Mutating a minibinder against HutX

The site posed a problem of mixed chemistry: exposed nonpolar side chains lay among acidic and basic ones, so a binder had to cover greasy surface without stranding charges away from water. The target was the heme utilization carrier protein HutX from Chrysiogenaceae, and the binder was a helical protein of 64 residues. All structures and binding effects described here were predicted by computer, and none was measured.

Target sequence: MTSVPETLQDEIRAIVEKNPSIMLSQLAREHGLEEGQIMPLLSPDMAVAVPADHFMDLWKEISQWKRITFIVVNEGMVVEVKGTLPQGSSGHGMFNLHEADNPLGGHIFIGKLGSIWLLSKPHFGVESHSVHFFTRENKPMFAVYVGRDPETRQLLEEVKNHFLTLKAKYGDHS

Starting binder: MKKSLEELQEEAVELFKKIFKELGFDVHDEFGWQFIYYLQTGLTMEQALEQLKKDFEKYKRKAK

Folding the sequences together gives this model.
């Protein structure tokens, strides 16, 4: 992990505490950091680490969620897929998304995976819970957000509760 | 006359909460990413918020 000076760490912690809705990507950019370097600086109530070698166990759990939004952000686009997280299989440093009747497919280079974070942080002022995946260089790969009911606009309670259970499970060692 | 960064951040949160309440999550998400895009293209936070407020009013008239 690239070391972040203590004074910068304290500054980042103070900024996020004061403004919980601040976009972490923008905060990272403004301070010359990668987004994955900010995650360990967030409070334990906000962010909890999952060991990268637990990827398969975690995927098995979150693929049970009835509704999620799968998000990929790069320089030129934001791709959002609403539905369920598909099953997949590993081989040769990849995790391949192969589930009949699931429109979300693709290939995840899990050989590059460095960290996983369970994040409870407002998204533009609105309650949000998400799972974030970063390369070993702390760059964002993709994220999985707890879904909402399109009619009530509420987070799906069953999914939110499972997310919070995962946070408690992985947060015990802190 | 000039608003502080803190005042602008509070304005942003209140605007996005209003968009969520009036137009729902999908439109809220769209406006959130529009805000990020404006900042990436070089607008200040104040300029981006001013433009978002215009966009929001325009959207509401179109949606009737």
């Amino acid at each position: 992990m690239t070391s972040v000076p203590e004074t910068l760490q304290d500054e980042i912690r103070a900024i996020v505490e004061k403004n919980p809705s601040i976009m972490l990507s923008q905060l990272a950019r403004e301070h010359g950091l990668e987004e994955g370097q900010i995650m360990p600086l967030l409070s334990p109530d906000m962010a909890v680490a999952v060991p990268a070698d637990h990827f398969m166990d975690l995927w098995k759990e979150i693929s049970q969620w009835k509704r999620i939004t799968f998000i990929v952000v790069n320089e030129g686009m934001v791709v959002e897929v609403k539905g369920t997280l598909p099953q997949g299989s590993s081989g040769h440093g990849m995790f391949n998304l192969h589930e009949a009747d699931n429109p979300l497919g693709g290939h995840i280079f899990i050989g590059k995976l460095g960290s996983i974070w369970l994040l409870s942080k407002p998204h533009f002022g609105v309650e949000s819970h998400s799972v974030h995946f970063f390369t070993r260089e702390n760059k964002p790969m993709f994220a999985v957000y707890v879904g909402r009911d399109p009619e009530t606009r509420q987070l799906l309670e069953e999914v939110k509760n499972h997310f919070l259970t995962l946070k408690a499970k992985y947060g015990d060692h802190s | 006359m000039k608003k502080s960064l803190e005042e602008l951040q509070e304005e942003a949160v209140e605007l996005f909460k209003k968009i969520f309440k009036e137009l729902g999550f999908d439109v809220h998400d769209e406006f959130g990413w529009q805000f990020i895009y404006y900042l990436q293209t070089g607008l200040t936070m104040e300029q981006a918020l001013e433009q978002l407020k215009k966009d929001f009013e325009k959207y509401k008239r179109k949606a009737k």

Each mutant was made from the best design so far, called the baseline, and compared with it. Residues belong to the binder unless assigned to the target.

The first mutant combined K17E and E22G in helix 1, where K17 lay against target G125 and E22 grazed target R153. It ranked worse and gave no reliable pose. Glycine may have loosened the helix, or the charge reversal may have been unwelcome.

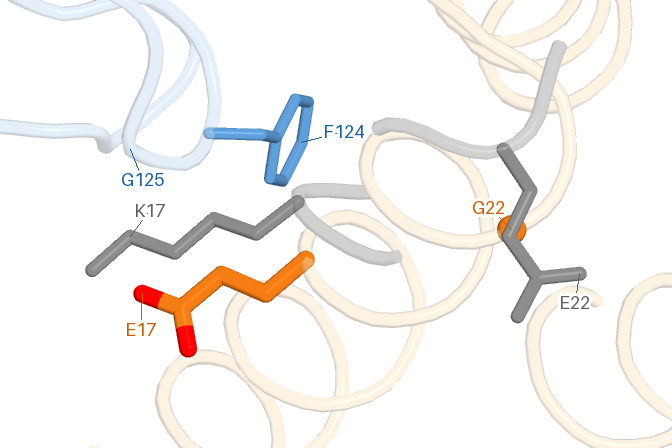
K17E and E22G near target F124 and G125, with old side chains in gray, new ones in orange and target residues in blue. Here and below, any dashes link polar atoms that lie close in one sampled model; the description keeps to bonds found in a majority of the models.

F25Y and H28F came next, in helix 2. F25 touched target R148, while H28 packed against target H123, F124 and V126 and hydrogen-bonded to that loop's backbone. The modelled interaction got stronger, and this became the baseline. Y25 stayed on the arginine, and F28 kept all three neighbors without the hydrogen bond. A nonpolar ring plausibly suited this largely greasy patch, although the tyrosine may have contributed too.

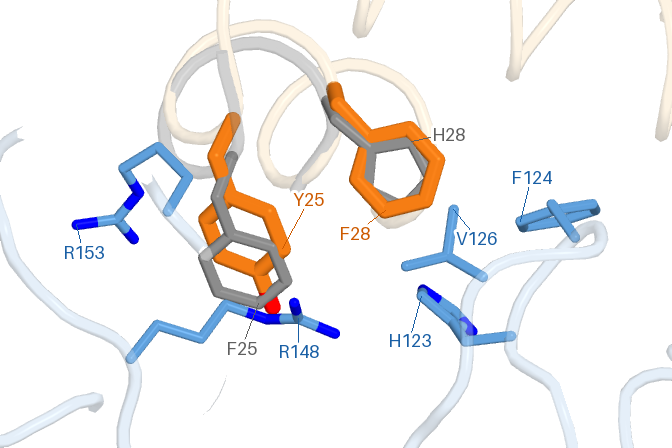
H28F and F25Y with target H123, F124, V126, R148 and R153.

I36V shortened a helix 2 side chain resting on target M23, and L43M changed a loop residue with no lasting target contact. Computed binding went down. V36 still reached the methionine and M43 found no partner, so the contacts did not explain the drop.

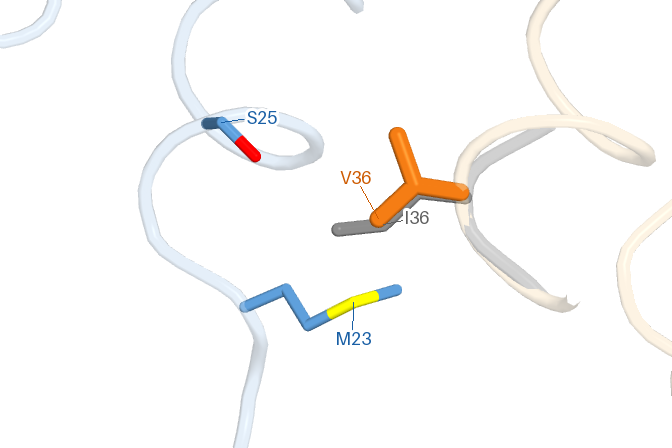
I36V beside target M23 and S25.

L5R, F16V and D29S were tried together. In helix 1, L5 touched target N19 and F16 touched target F124; in helix 2, D29 sat near the like charge of target E80. The mutant ranked far worse, with no dependable pose. Charging one nonpolar contact and shrinking another may have outweighed any relief from repulsion.

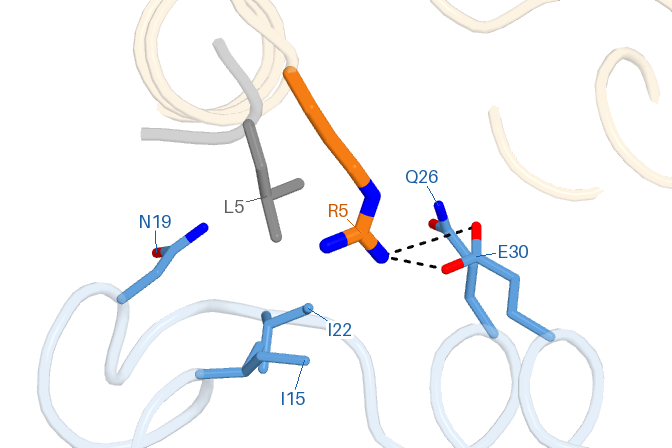
L5R with target I15, N19, I22, Q26 and E30.

Another mutant paired E6L, at a helix 1 residue lying against target K18, with G32S, at a helix 2 glycine that brushed target F124. The modelled interaction became much weaker. No convincing complex emerged, leaving no contacts from which to assign a cause.

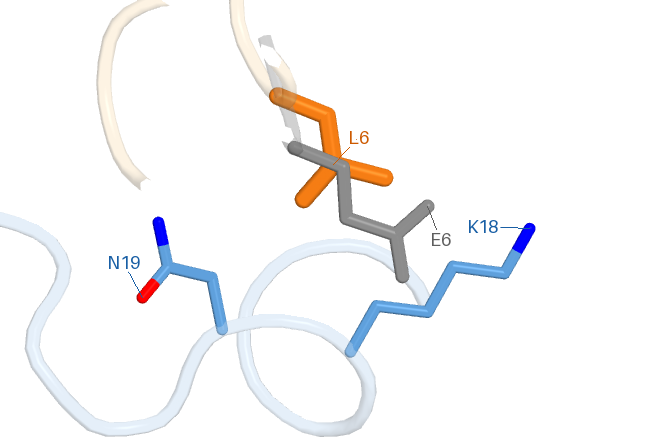
E6L near target K18 and N19.

L5N, F28M and I36G altered the residues on target N19, the target H123/F124/V126 patch and target M23, respectively. Computed binding fell sharply. N5 had no steady partner, M28 lost target F124, and G36 scarcely reached the methionine. Binder residues E6, Q9 and A12 also lost contacts, suggesting that too much packing had been removed at once.

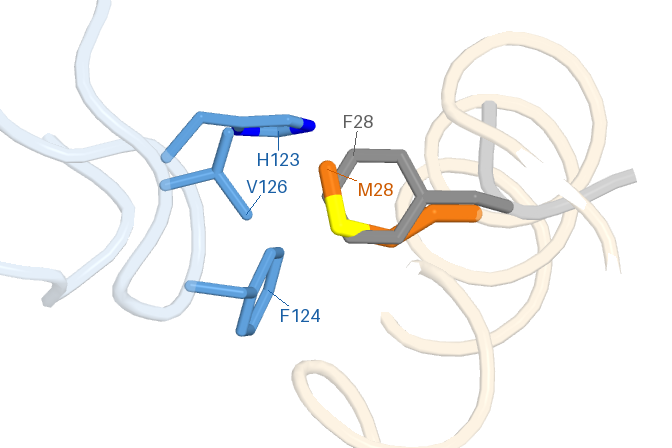
F28M against target H123, F124 and V126.

G32N and W33K changed neighbors in helix 2. G32 skimmed target F124, while W33 covered target V73 and V78 and hydrogen-bonded to target E80. The pair ranked far worse and could not be placed with confidence. Lysine might have complemented the glutamate, but it was probably a poor substitute for an indole over the valines; asparagine may also have crowded the site.

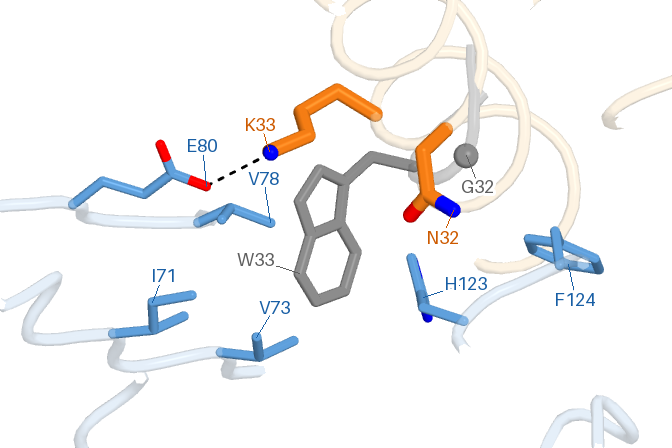
W33K and G32N with target I71, V73, V78, E80, H123 and F124.

The next mutant carried V13D, Q34S and L39V. V13 in helix 1 touched target F124, and in helix 2, Q34 had no regular partner while L39 touched target Q26. The modelled interaction weakened. D13 remained on the phenylalanine, S34 stayed unengaged, and V39 only grazed target Q26 and R29. Helix 1 gained contacts near its start, but F20 lost target R153 and I36 lost target M23. Thinner packing along helix 2 was one possible cause.

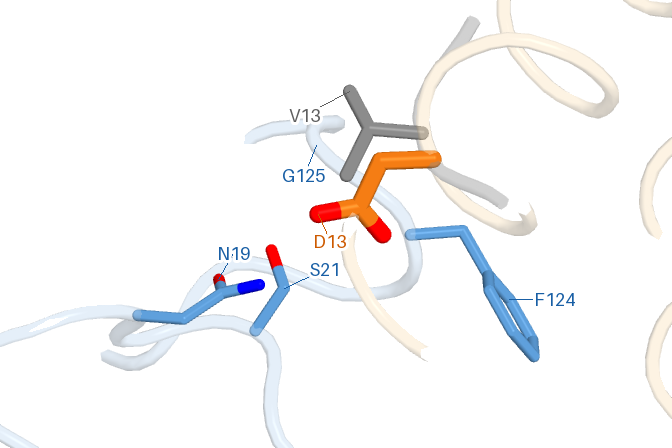
V13D among target N19, S21, F124 and G125.

L5A and K17R replaced the helix 1 residues touching target N19 and G125. Computed binding went down. Neither replacement held a contact, and Q9 slipped off target I22, although E6 gained a salt bridge to target K18. That ion pair apparently did not repay the lost packing.

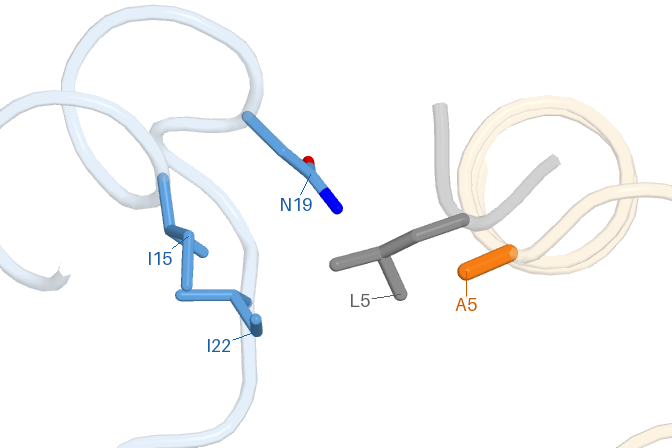
L5A near target I15, N19 and I22.

Y25L and F28M exchanged the rings on target R148 and the target H123/F124/V126 patch for aliphatic chains. This mutant ranked far worse, and its pose shifted. L25 touched target V126 and R148, and M28 kept only target H123 and F124. New polar contacts appeared, but Q9, A12 and K17 lost partners. The flat, rigid rings may have helped fix the binder's orientation.

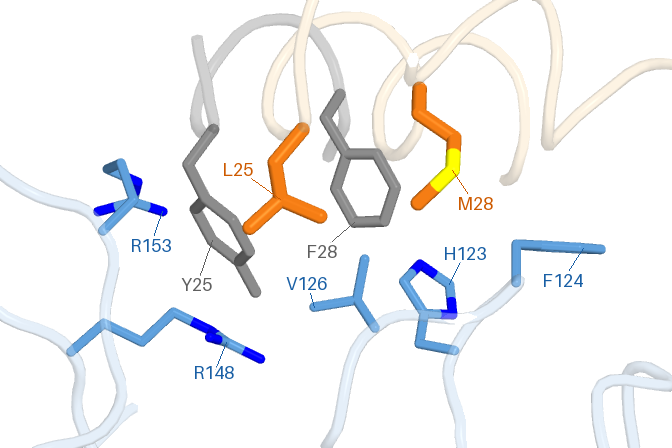
F28M and Y25L with target H123, F124, V126, R148 and R153.

Further along helix 2 came F35Y, L39A and Q40E. F35 bridged target M23 and F124, L39 lay on target Q26, and Q40 brushed target R29. The modelled interaction got weaker. Y35 lost the methionine, A39 made only glancing contacts, and E40 formed no salt bridge with the arginine. Reduced nonpolar coverage seemed the likeliest reason.

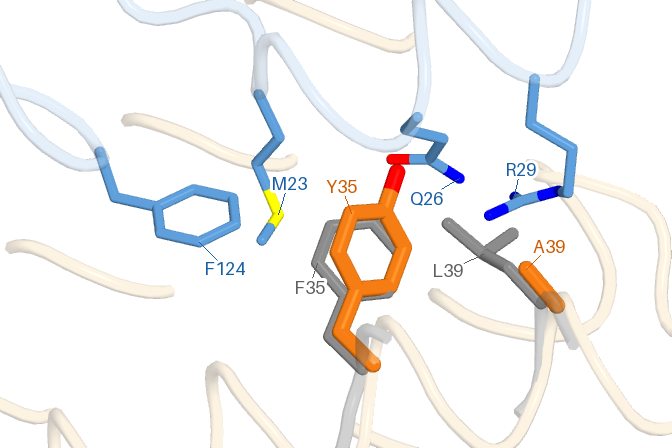
F35Y and L39A with target M23, Q26, R29 and F124.

Y25W enlarged the ring against target R148, and D29K reversed the charge next to target E80. Computed binding dropped steeply, and no trustworthy pose remained. The indole may have been too bulky, or the lysine may have been repelled by basic target residues such as K82.

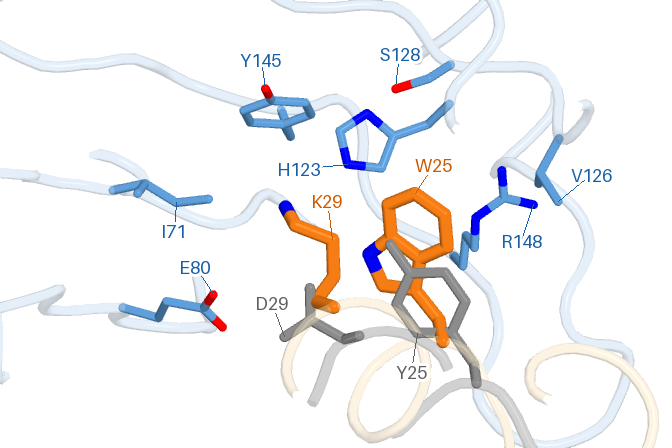
Y25W and D29K with target I71, E80, H123, V126, Y145 and R148.

E6L and V13D were then combined, at the helix 1 positions touching target K18 and F124. The mutant ranked better and became the baseline. L6 packed on target I15 as well as K18, D13 hydrogen-bonded to target N19, and L5 settled against target Q26, L27 and E30, while Q9, K17 and F20 each lost a contact. Helix 1 appeared to have found a better seat. Both mutations had occurred in losing mutants, so their value probably depended on the accompanying changes.

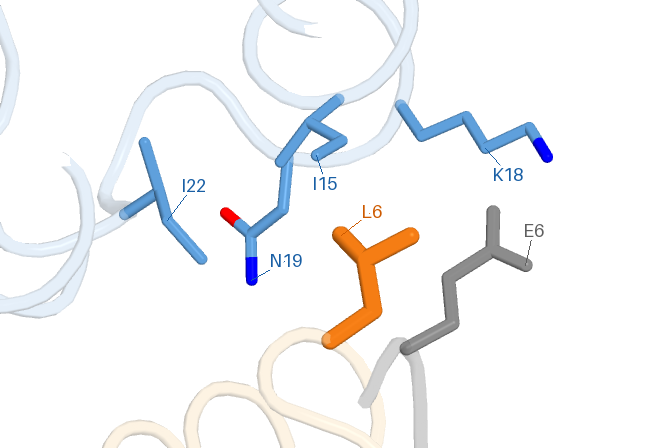
E6L with target I15, K18, N19 and I22.

F28L, F35W and Q40E followed. F28 covered target H123, F124 and V126, F35 spanned target M23 and F124, and Q40 grazed target V73, N74 and E75. The modelled interaction weakened. L28 hardly reached its patch, W35 kept only the methionine, and E40 just brushed target R29. W33 and I36 gained contacts, but A12 and F20 lost theirs. As with methionine earlier, leucine at 28 seemed to cover less than the ring had.

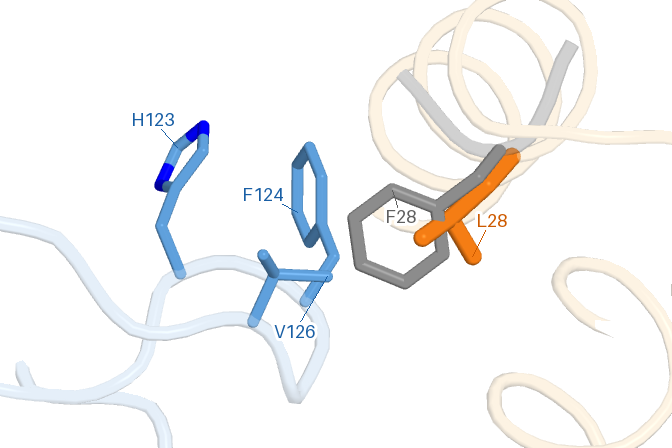
F28L beside target H123, F124 and V126.

F16L, G32S and Q40A altered a ring on target F124, a glycine with no stable contact, and the glutamine skimming target V73, N74 and E75. Computed binding rose greatly, giving a new baseline. L16 retained the phenylalanine contact and A40 stayed peripheral. S32 hydrogen-bonded to target H123 and packed on both it and target F124. D26 reached target R153, D29 formed a salt bridge with target K82, and W33 traded target V73 for H123. The serine's bond was an appealing explanation, but G32S had ranked far worse with E6L on an earlier baseline, so it could not take sole credit.

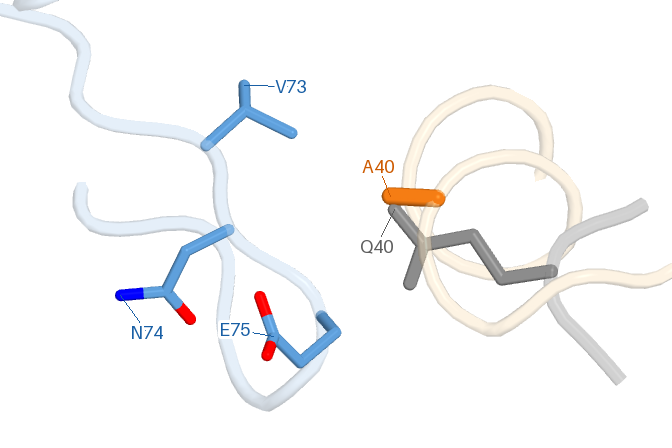
Q40A near target V73, N74 and E75.

I36V and Y37G trimmed helix 2, where I36 touched target M23, V73 and F124, and Y37 lay across target G76, M77 and V78. The mutant ranked better and was kept. V36 preserved all three contacts, whereas G37 only grazed the target valine. The contacts did not account for the gain, and I36V had earlier been part of a losing pair.

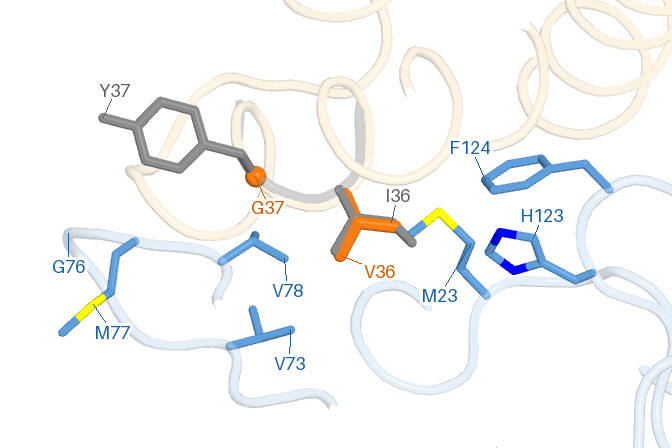
I36V and Y37G with target M23, V73, G76, M77, V78 and F124.

That last mutant was the best overall and ranked far better than the start, with a confidently predicted interface. It carried E6L, V13D, F16L, F25Y, H28F, G32S, I36V, Y37G and Q40A.

Final binder: MKKSLLELQEEADELLKKIFKELGYDVFDEFSWQFVGYLATGLTMEQALEQLKKDFEKYKRKAK

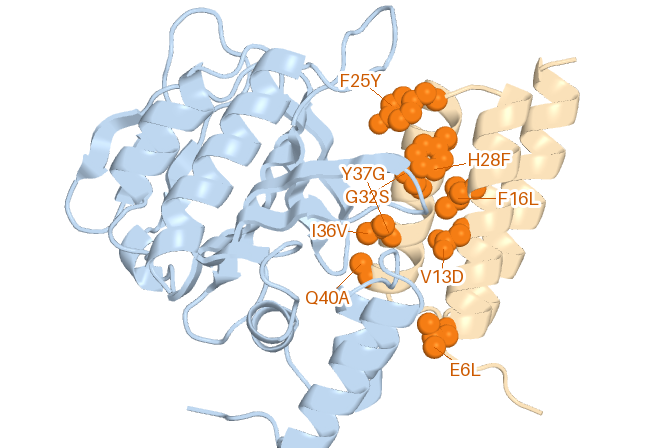
The final complex, with the target pale blue, the binder pale orange and side chains differing from the start as orange spheres.

The predictions favored a mostly nonpolar cradle around target F124, formed by A12, L16, F28, F35 and V36, with F20 on neighboring target V126. Phenylalanine appeared to suit positions 28 and 35, and a small hydroxyl at 32 could reach target H123. W33 supplied a broad ring over target I71, V78, E80, H123 and Y145. Leucines at 5, 6 and 39 covered the target's helical side, from I15 to E30.

Around that core, the models favored matched polar groups: Q9 bonded to the backbone of target S21 and M23, D13 to target N19, and Y25 to target R148, while D26 and D29 paired with target R153 and K82. The predictions argued against aliphatic chains at 28, lysine at 33, shortening L5 or L39, and replacing D29 merely because target E80 was close. Since every mutant carried several mutations, these preferences were best supported in the combinations tried.